Nanobody variants against a putative bacterial nucleotidyltransferase

The target was a putative nucleotidyltransferase from bacteria: MAEVPVEIENILRKYIARVKQRKQVSKAYLYGSYAKGSAGRWSDIDIAIISPDFSHDLFDERVFLMKEALRLDDRIEPSPFRPEDFTLDNPLVNEISSSGIEISTD

The starting nanobody, numbered sequentially rather than by an antibody scheme, was: EVQLLESGGGEVQPGGSLRLSCAASGFTDSDYLMSWYRQAPGKQREWVSVILENGRTLYAESVKGRFTISRDNAKNTLYLQMSSLRAEDTAVYYCAKADYRDYRITRVYWGQGTLVTVKP

The two are predicted to dock like this:
Amino acid sequence: MAEVPVEIENILRKYIARVKQRKQVSKAYLYGSYAKGSAGRWSDIDIAIISPDFSHDLFDERVFLMKEALRLDDRIEPSPFRPEDFTLDNPLVNEISSSGIEISTD
Amino acid sequence: EVQLLESGGGEVQPGGSLRLSCAASGFTDSDYLMSWYRQAPGKQREWVSVILENGRTLYAESVKGRFTISRDNAKNTLYLQMSSLRAEDTAVYYCAKADYRDYRITRVYWGQGTLVTVKP
């Protein structure tokens, strides 16, 4: 498992704090190139946000998450999930489960 | 009054390209987003792509890497550049403007739609 750069971890903690002002966050995972240790200078910061407060229309939640990302760091690429949809039959969830890094939501 | 008029639909071969346009007017909100949706026959309408007022874009996984949303502020026009088209992309495509307020979408305005048919 790759070590998360301190800068990236700090950015993600601030991001989660912004999201939590409006929505409960039960779990958050860094995935993609930063989680695998293969990130370059221009890599997206891929983060999954799991919330029981997200509506079943995840488009609304994608918009909310992206608007909050843009107010902090435009590399952040958020992916919303309801807890019941965070299952291994989703290929993205499978990737997160295999190489993702949980980010504290406290 | 918000007005949205789509154009650019038509028939295209698999693997082909097409550019949709949406002429937009009547915006008074400062916090909104523009998007494309599509509805295939017998299916529910699904979102395709969104562009935020500051230019950041999001795509449905099924079109990522093949479709590009863009905006020309001088012409007040939203575009969807579609490439590598497949049969499953056949649908009526809708332009939409969504008002964003209190950290959520509060109202959506729809265009009339433009048909895209990908022939075998």

Every structure here was predicted, and every verdict on binding was computed from those modelled interfaces rather than measured.

The first trial swapped Ile105 to Val in the binder's CDR3. Following this swap, the nanobody was predicted to bind less tightly than the starting design, which stayed the reference, meaning the best design so far. Ile105 had rested against target Phe59. Valine is one carbon smaller and may have covered that ring less well, although the variant could not be placed reliably enough to tell.

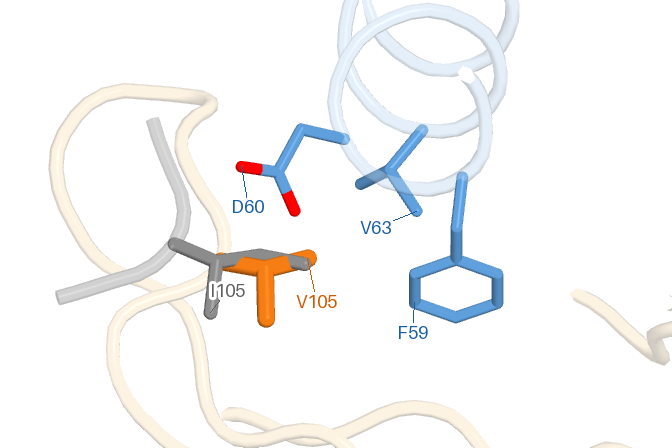
Ile105 to Val, with the old side chain in gray, the new one in orange, and target Phe59, Asp60 and Val63 in blue. Only one of the repeated predictions is pictured each time, with dashes for its possible hydrogen bonds; the text follows the consensus of the predictions, so the two can differ.

The second trial combined Tyr32 to Asp in CDR1 with Leu58 to Gly in CDR2. This variant of the reference was a weaker binder in the prediction. Tyr32 had only grazed target Lys67, whereas Leu58 had lain against target Arg62 and Met66. Removing the leucine side chain was a plausible cost, but with simultaneous swaps and no dependable model of the complex, neither could be singled out.

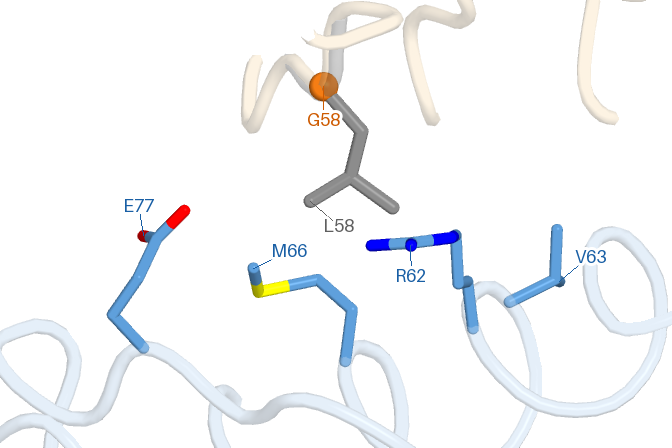
Leu58 to Gly, with the variant laid onto the earlier pose beside target Arg62, Val63, Met66 and Glu77.

The third trial changed Leu52 to Phe and Arg56 to Lys, both in CDR2. As a result, predicted affinity increased, and the pair entered the reference. Leu52 had touched target Met66, Lys67 and Leu70; the phenylalanine met Val63, Met66 and Leu70, a nonpolar helical patch suited to an aromatic ring. Lys56 kept the arginine's contact with target Met66 and its salt bridge to Glu77, but gave up Leu70 and the hydrogen bonds to the backbone of Asp74 and Ile76. Better packing by the ring may have outweighed those losses, though neither swap was tested alone.

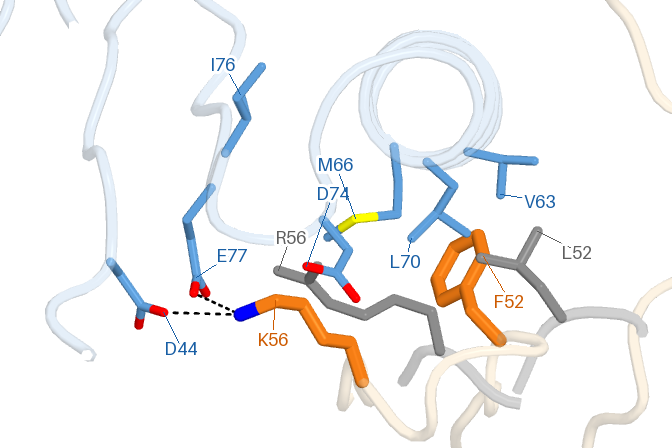
Leu52 to Phe and Arg56 to Lys, with target Asp44, Val63, Met66, Leu70, Asp74, Ile76 and Glu77.

The fourth trial paired Tyr32 to Arg with Phe52 to Tyr. Much of the predicted affinity toward the target was lost, and no trustworthy pose emerged. The tyrosine may have pushed a hydroxyl into the patch formed by target Val63, Met66 and Leu70, while the arginine may have brought a like charge near target Lys67. Either or both could have been responsible.

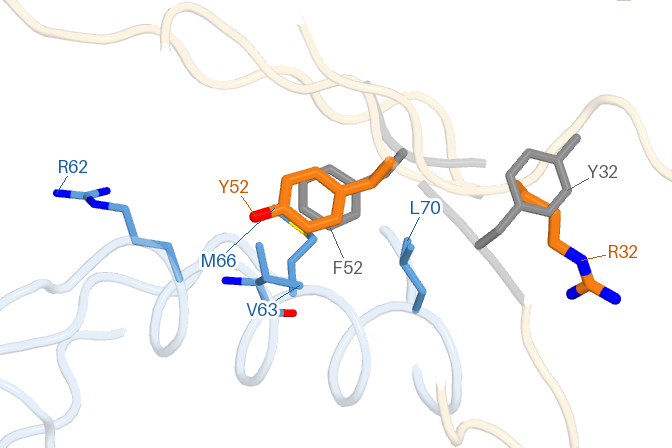
Tyr32 to Arg and Phe52 to Tyr, superimposed on the earlier pose with target Arg62, Val63, Met66 and Leu70.

The fifth trial swapped Tyr100 to Ile in CDR3. Following this change, the binder was expected to hold the target far less tightly. Tyr100 had lain against target Val63 and Lys67, a helical turn apart. A flat ring can cover both a valine and the hydrocarbon stem of a lysine, which the shorter, branched isoleucine probably could not. Its own contacts remained uncertain.

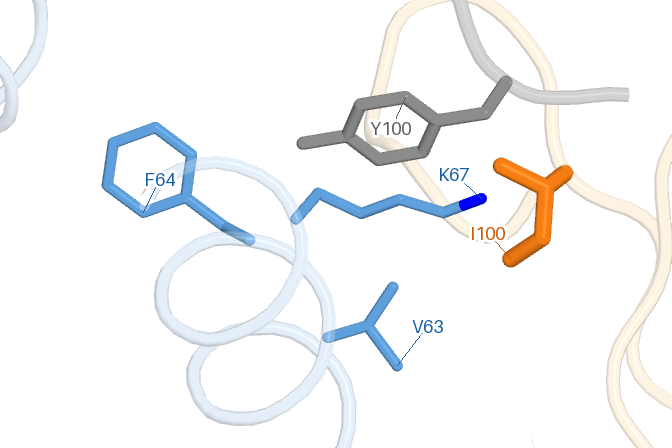
Tyr100 to Ile, beside target Val63, Phe64 and Lys67.

The sixth trial made the swap Tyr100 to Gln. As a variant of the reference, this was a much weaker predicted binder, with no settled position on the target. Glutamine can form hydrogen bonds, as tyrosine can, but it presumably offered too little nonpolar surface to target Val63 and Lys67.

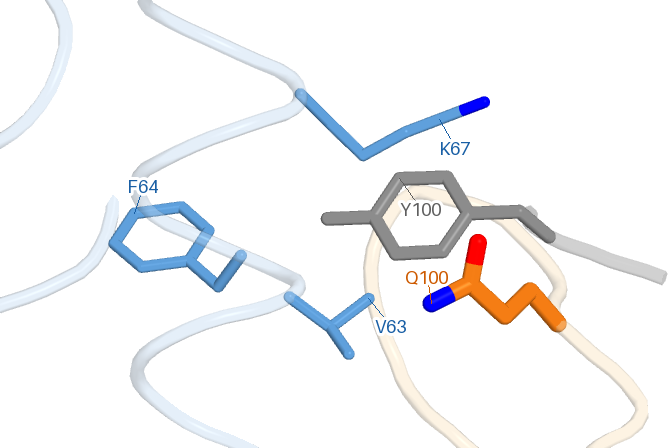
Tyr100 to Gln, with target Val63, Phe64 and Lys67.

The seventh trial changed Tyr100 to Glu. As a result, computed affinity fell sharply. An acid near target Lys67 might suggest a salt bridge, but the prediction gave no reliable complex to support one. The likelier effect was a loss of ring packing, along with the cost of putting a charge beside target Val63.

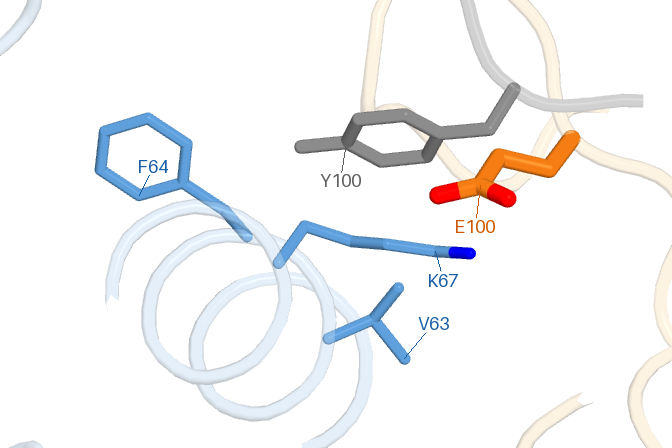
Tyr100 to Glu, near target Val63, Phe64 and Lys67.

The eighth trial swapped Leu58 to Phe. With this swap, a great deal of modelled affinity toward the target was lost. In the current reference, Leu58 only brushed target Arg62, so its contacts did not explain so large a drop. The rigid ring may not have fitted the available space, but the variant's placement was too uncertain to show a clash.

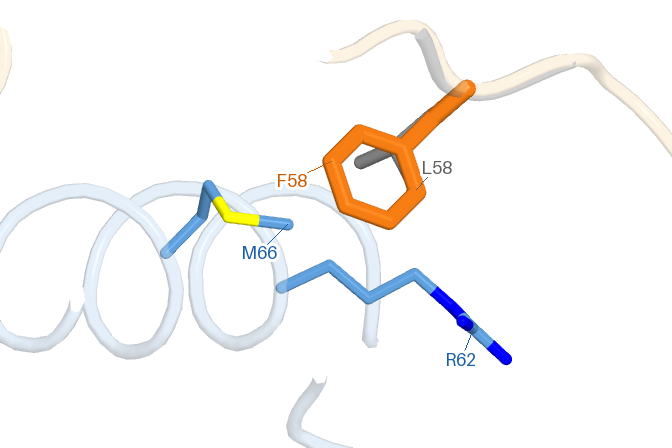
Leu58 to Phe, with the variant overlaid on the earlier pose next to target Arg62 and Met66.

The ninth trial changed Asp29 to Val in CDR1. Following this swap, the nanobody was predicted to bind more tightly, and it became the reference. Neither residue made steady contact with the target, and a salt bridge between binder Asp31 and target Lys67 disappeared. The contacts therefore did not explain the gain; an effect on the loop's shape or charge was one possibility.

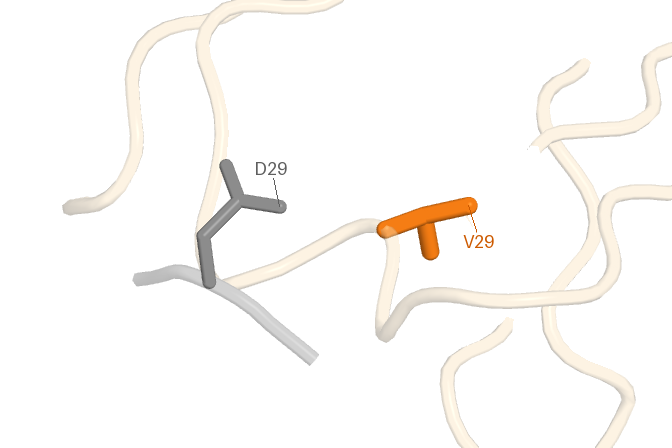
Asp29 to Val, with the old binder laid onto the new pose and no target residue close enough to draw.

The tenth trial swapped Tyr100 to Phe. This variant was a weaker predicted binder than the reference. The new ring still met target Val63 and Lys67 and also reached Phe64, so a longer list of contacts did not mean a better design. The setback was milder than with the nonaromatic replacements, suggesting that the ring did much of the work and that the hydroxyl added something the contacts did not reveal.

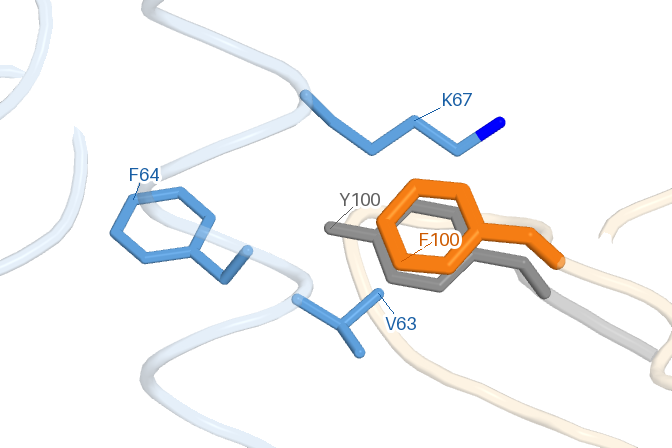
Tyr100 to Phe, alongside target Val63, Phe64 and Lys67.

The eleventh trial changed Val50 to Glu in CDR2. As a result, predicted affinity decreased steeply, and the binding arrangement became uncertain. Val50 had contacted target Phe59, as had the binder's framework residues Tyr37 and Trp47. A carboxylate in that hydrophobic cluster would probably have had to shed water with little compensation.

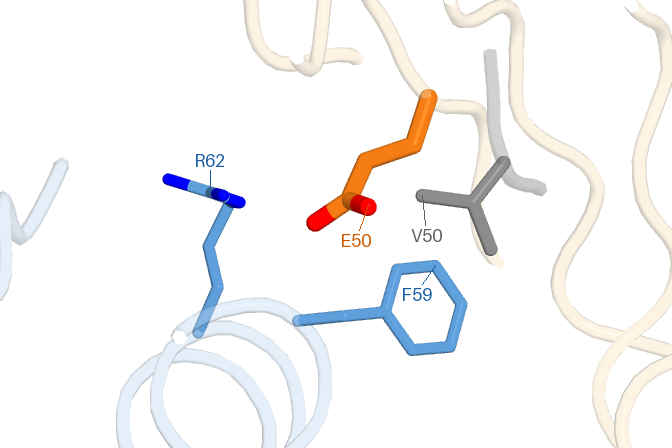
Val50 to Glu, with target Phe59 and Arg62.

The twelfth trial swapped Tyr100 to Met. Computed affinity toward the target dropped by a wide margin, and no convincing complex was obtained. Methionine is long and nonpolar, but also narrow and flexible. Hydrophobicity alone apparently could not replace a rigid ring lying across target Val63 and Lys67.

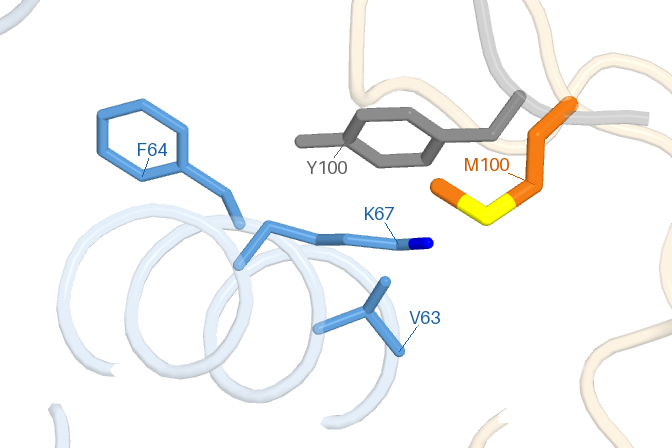
Tyr100 to Met, next to target Val63, Phe64 and Lys67.

The thirteenth trial changed Leu33 to Asp in CDR1. Following this swap, the binder was expected to bind far less tightly. Leu33 had sat against target Val63. Although the variant's contacts could not be established, aspartate probably removed that nonpolar contact and left a charge where water had limited access.

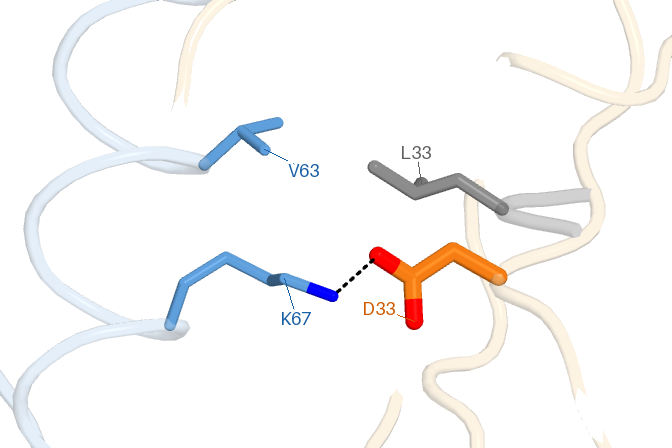
Leu33 to Asp, beside target Val63 and Lys67.

The fourteenth trial made the swap Phe52 to His. As a variant of the reference, it was predicted to be a far weaker binder and lacked a well-defined pose. Phe52 by then spanned target Val63, Met66, Lys67 and Leu70. Histidine's smaller, more polar ring likely suited that surface poorly, a reading also consistent with the double swap that had put tyrosine here.

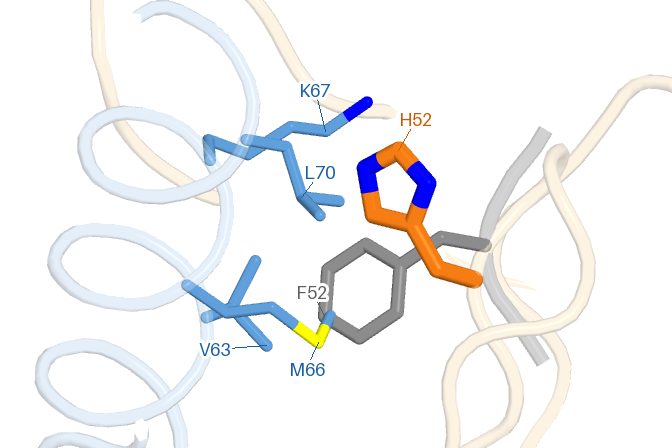
Phe52 to His, with target Val63, Met66, Lys67 and Leu70.

The fifteenth trial changed Ala98 to Ile in CDR3. As a result, modelled affinity increased, and the swap was carried forward. Alanine had made no steady contact, whereas isoleucine reached target Phe59. Elsewhere, binder Tyr100 gained contact with target Phe64, and binder Ile105 with target Asp60. The larger side chain seemed to fill spare room beside Phe59 and may have helped the loop settle against the helix.

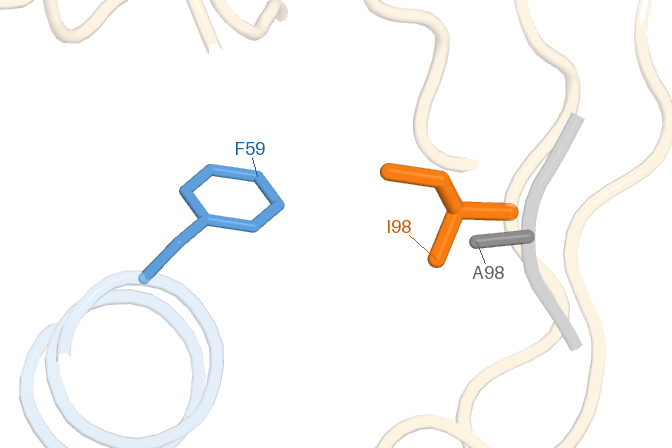
Ala98 to Ile, near target Phe59.

The sixteenth trial swapped Tyr100 to Asn. This cost much of the predicted affinity toward the target and left the binder without a reliable placement. In the reference, the tyrosine now covered target Val63, Phe64 and Lys67, and a short polar amide probably could not span that surface.

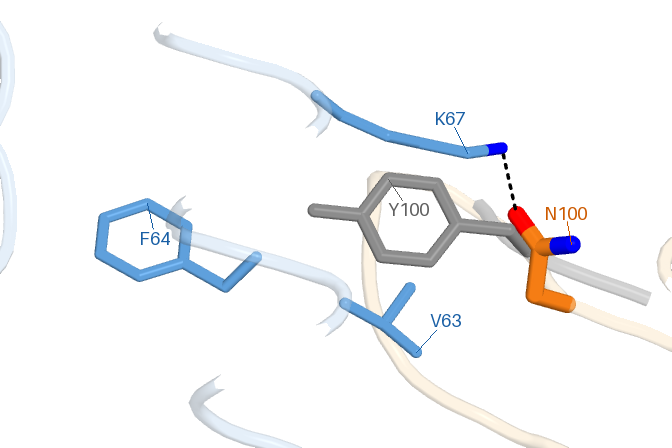
Tyr100 to Asn, with target Val63, Phe64 and Lys67.

The seventeenth trial changed Leu33 to Ile. Following this swap, the nanobody was predicted to bind more tightly and became the reference. Leucine had pressed against target Val63 and Lys67, which isoleucine only skimmed. However, binder Lys56 gained a salt bridge to target Asp44, and binder Leu58 came against target Glu77. The benefit may thus have been indirect, with a differently shaped nonpolar side chain letting CDR2 sit more favorably.

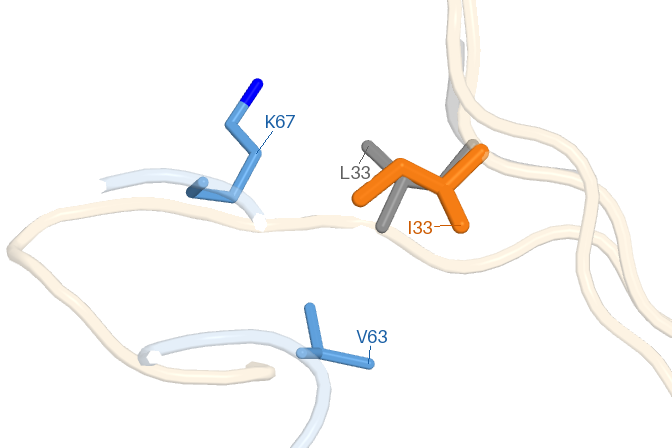
Leu33 to Ile, alongside target Val63 and Lys67.

That variant was the best overall. It carried Asp29 to Val, Leu33 to Ile, Leu52 to Phe, Arg56 to Lys and Ala98 to Ile, and was predicted to bind far better than the start, with a confidently modelled interface.

Its sequence was: EVQLLESGGGEVQPGGSLRLSCAASGFTVSDYIMSWYRQAPGKQREWVSVIFENGKTLYAESVKGRFTISRDNAKNTLYLQMSSLRAEDTAVYYCAKIDYRDYRITRVYWGQGTLVTVKP

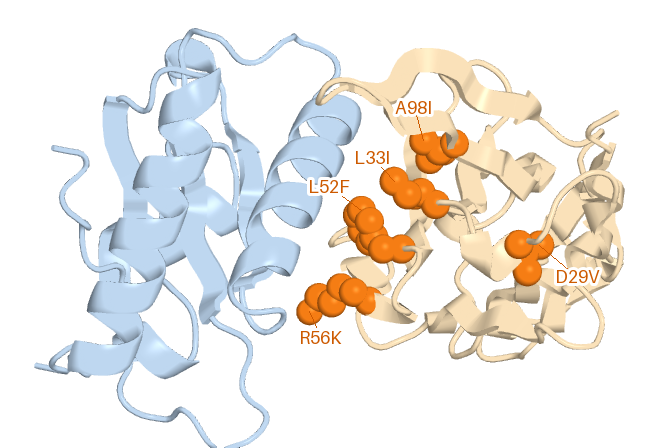
The final complex, with the target in pale blue, the binder in pale orange, and side chains that differ from the start as orange spheres.

Overall, the predictions favored a binder that covered the target's helical surface from Phe59 to Leu70 with well-fitted nonpolar side chains. Target Phe59 was surrounded by binder Tyr37, Trp47, Val50, Ile98 and Ile105, with isoleucine preferred over the smaller residues compared at 98 and 105. Further along, the favored binder residues were phenylalanine at 52, over target Val63, Met66, Lys67 and Leu70, and tyrosine at 100, over target Val63, Phe64 and Lys67. Isoleucine at binder position 33 and valine at 29 appeared to help indirectly.

Polar contacts bordered this core in the final model. Binder Glu53, Lys56 and Lys64 formed salt bridges with target Lys67, Asp44 and Glu77, respectively, and binder Tyr103 hydrogen-bonded to target Arg22, though none of these was tested in isolation. On the binder, the predictions argued against acids at 33 or 50, a more polar ring at 52, a bulky ring in place of Leu58, and every replacement tried for Tyr100, above all those that removed its aromatic ring.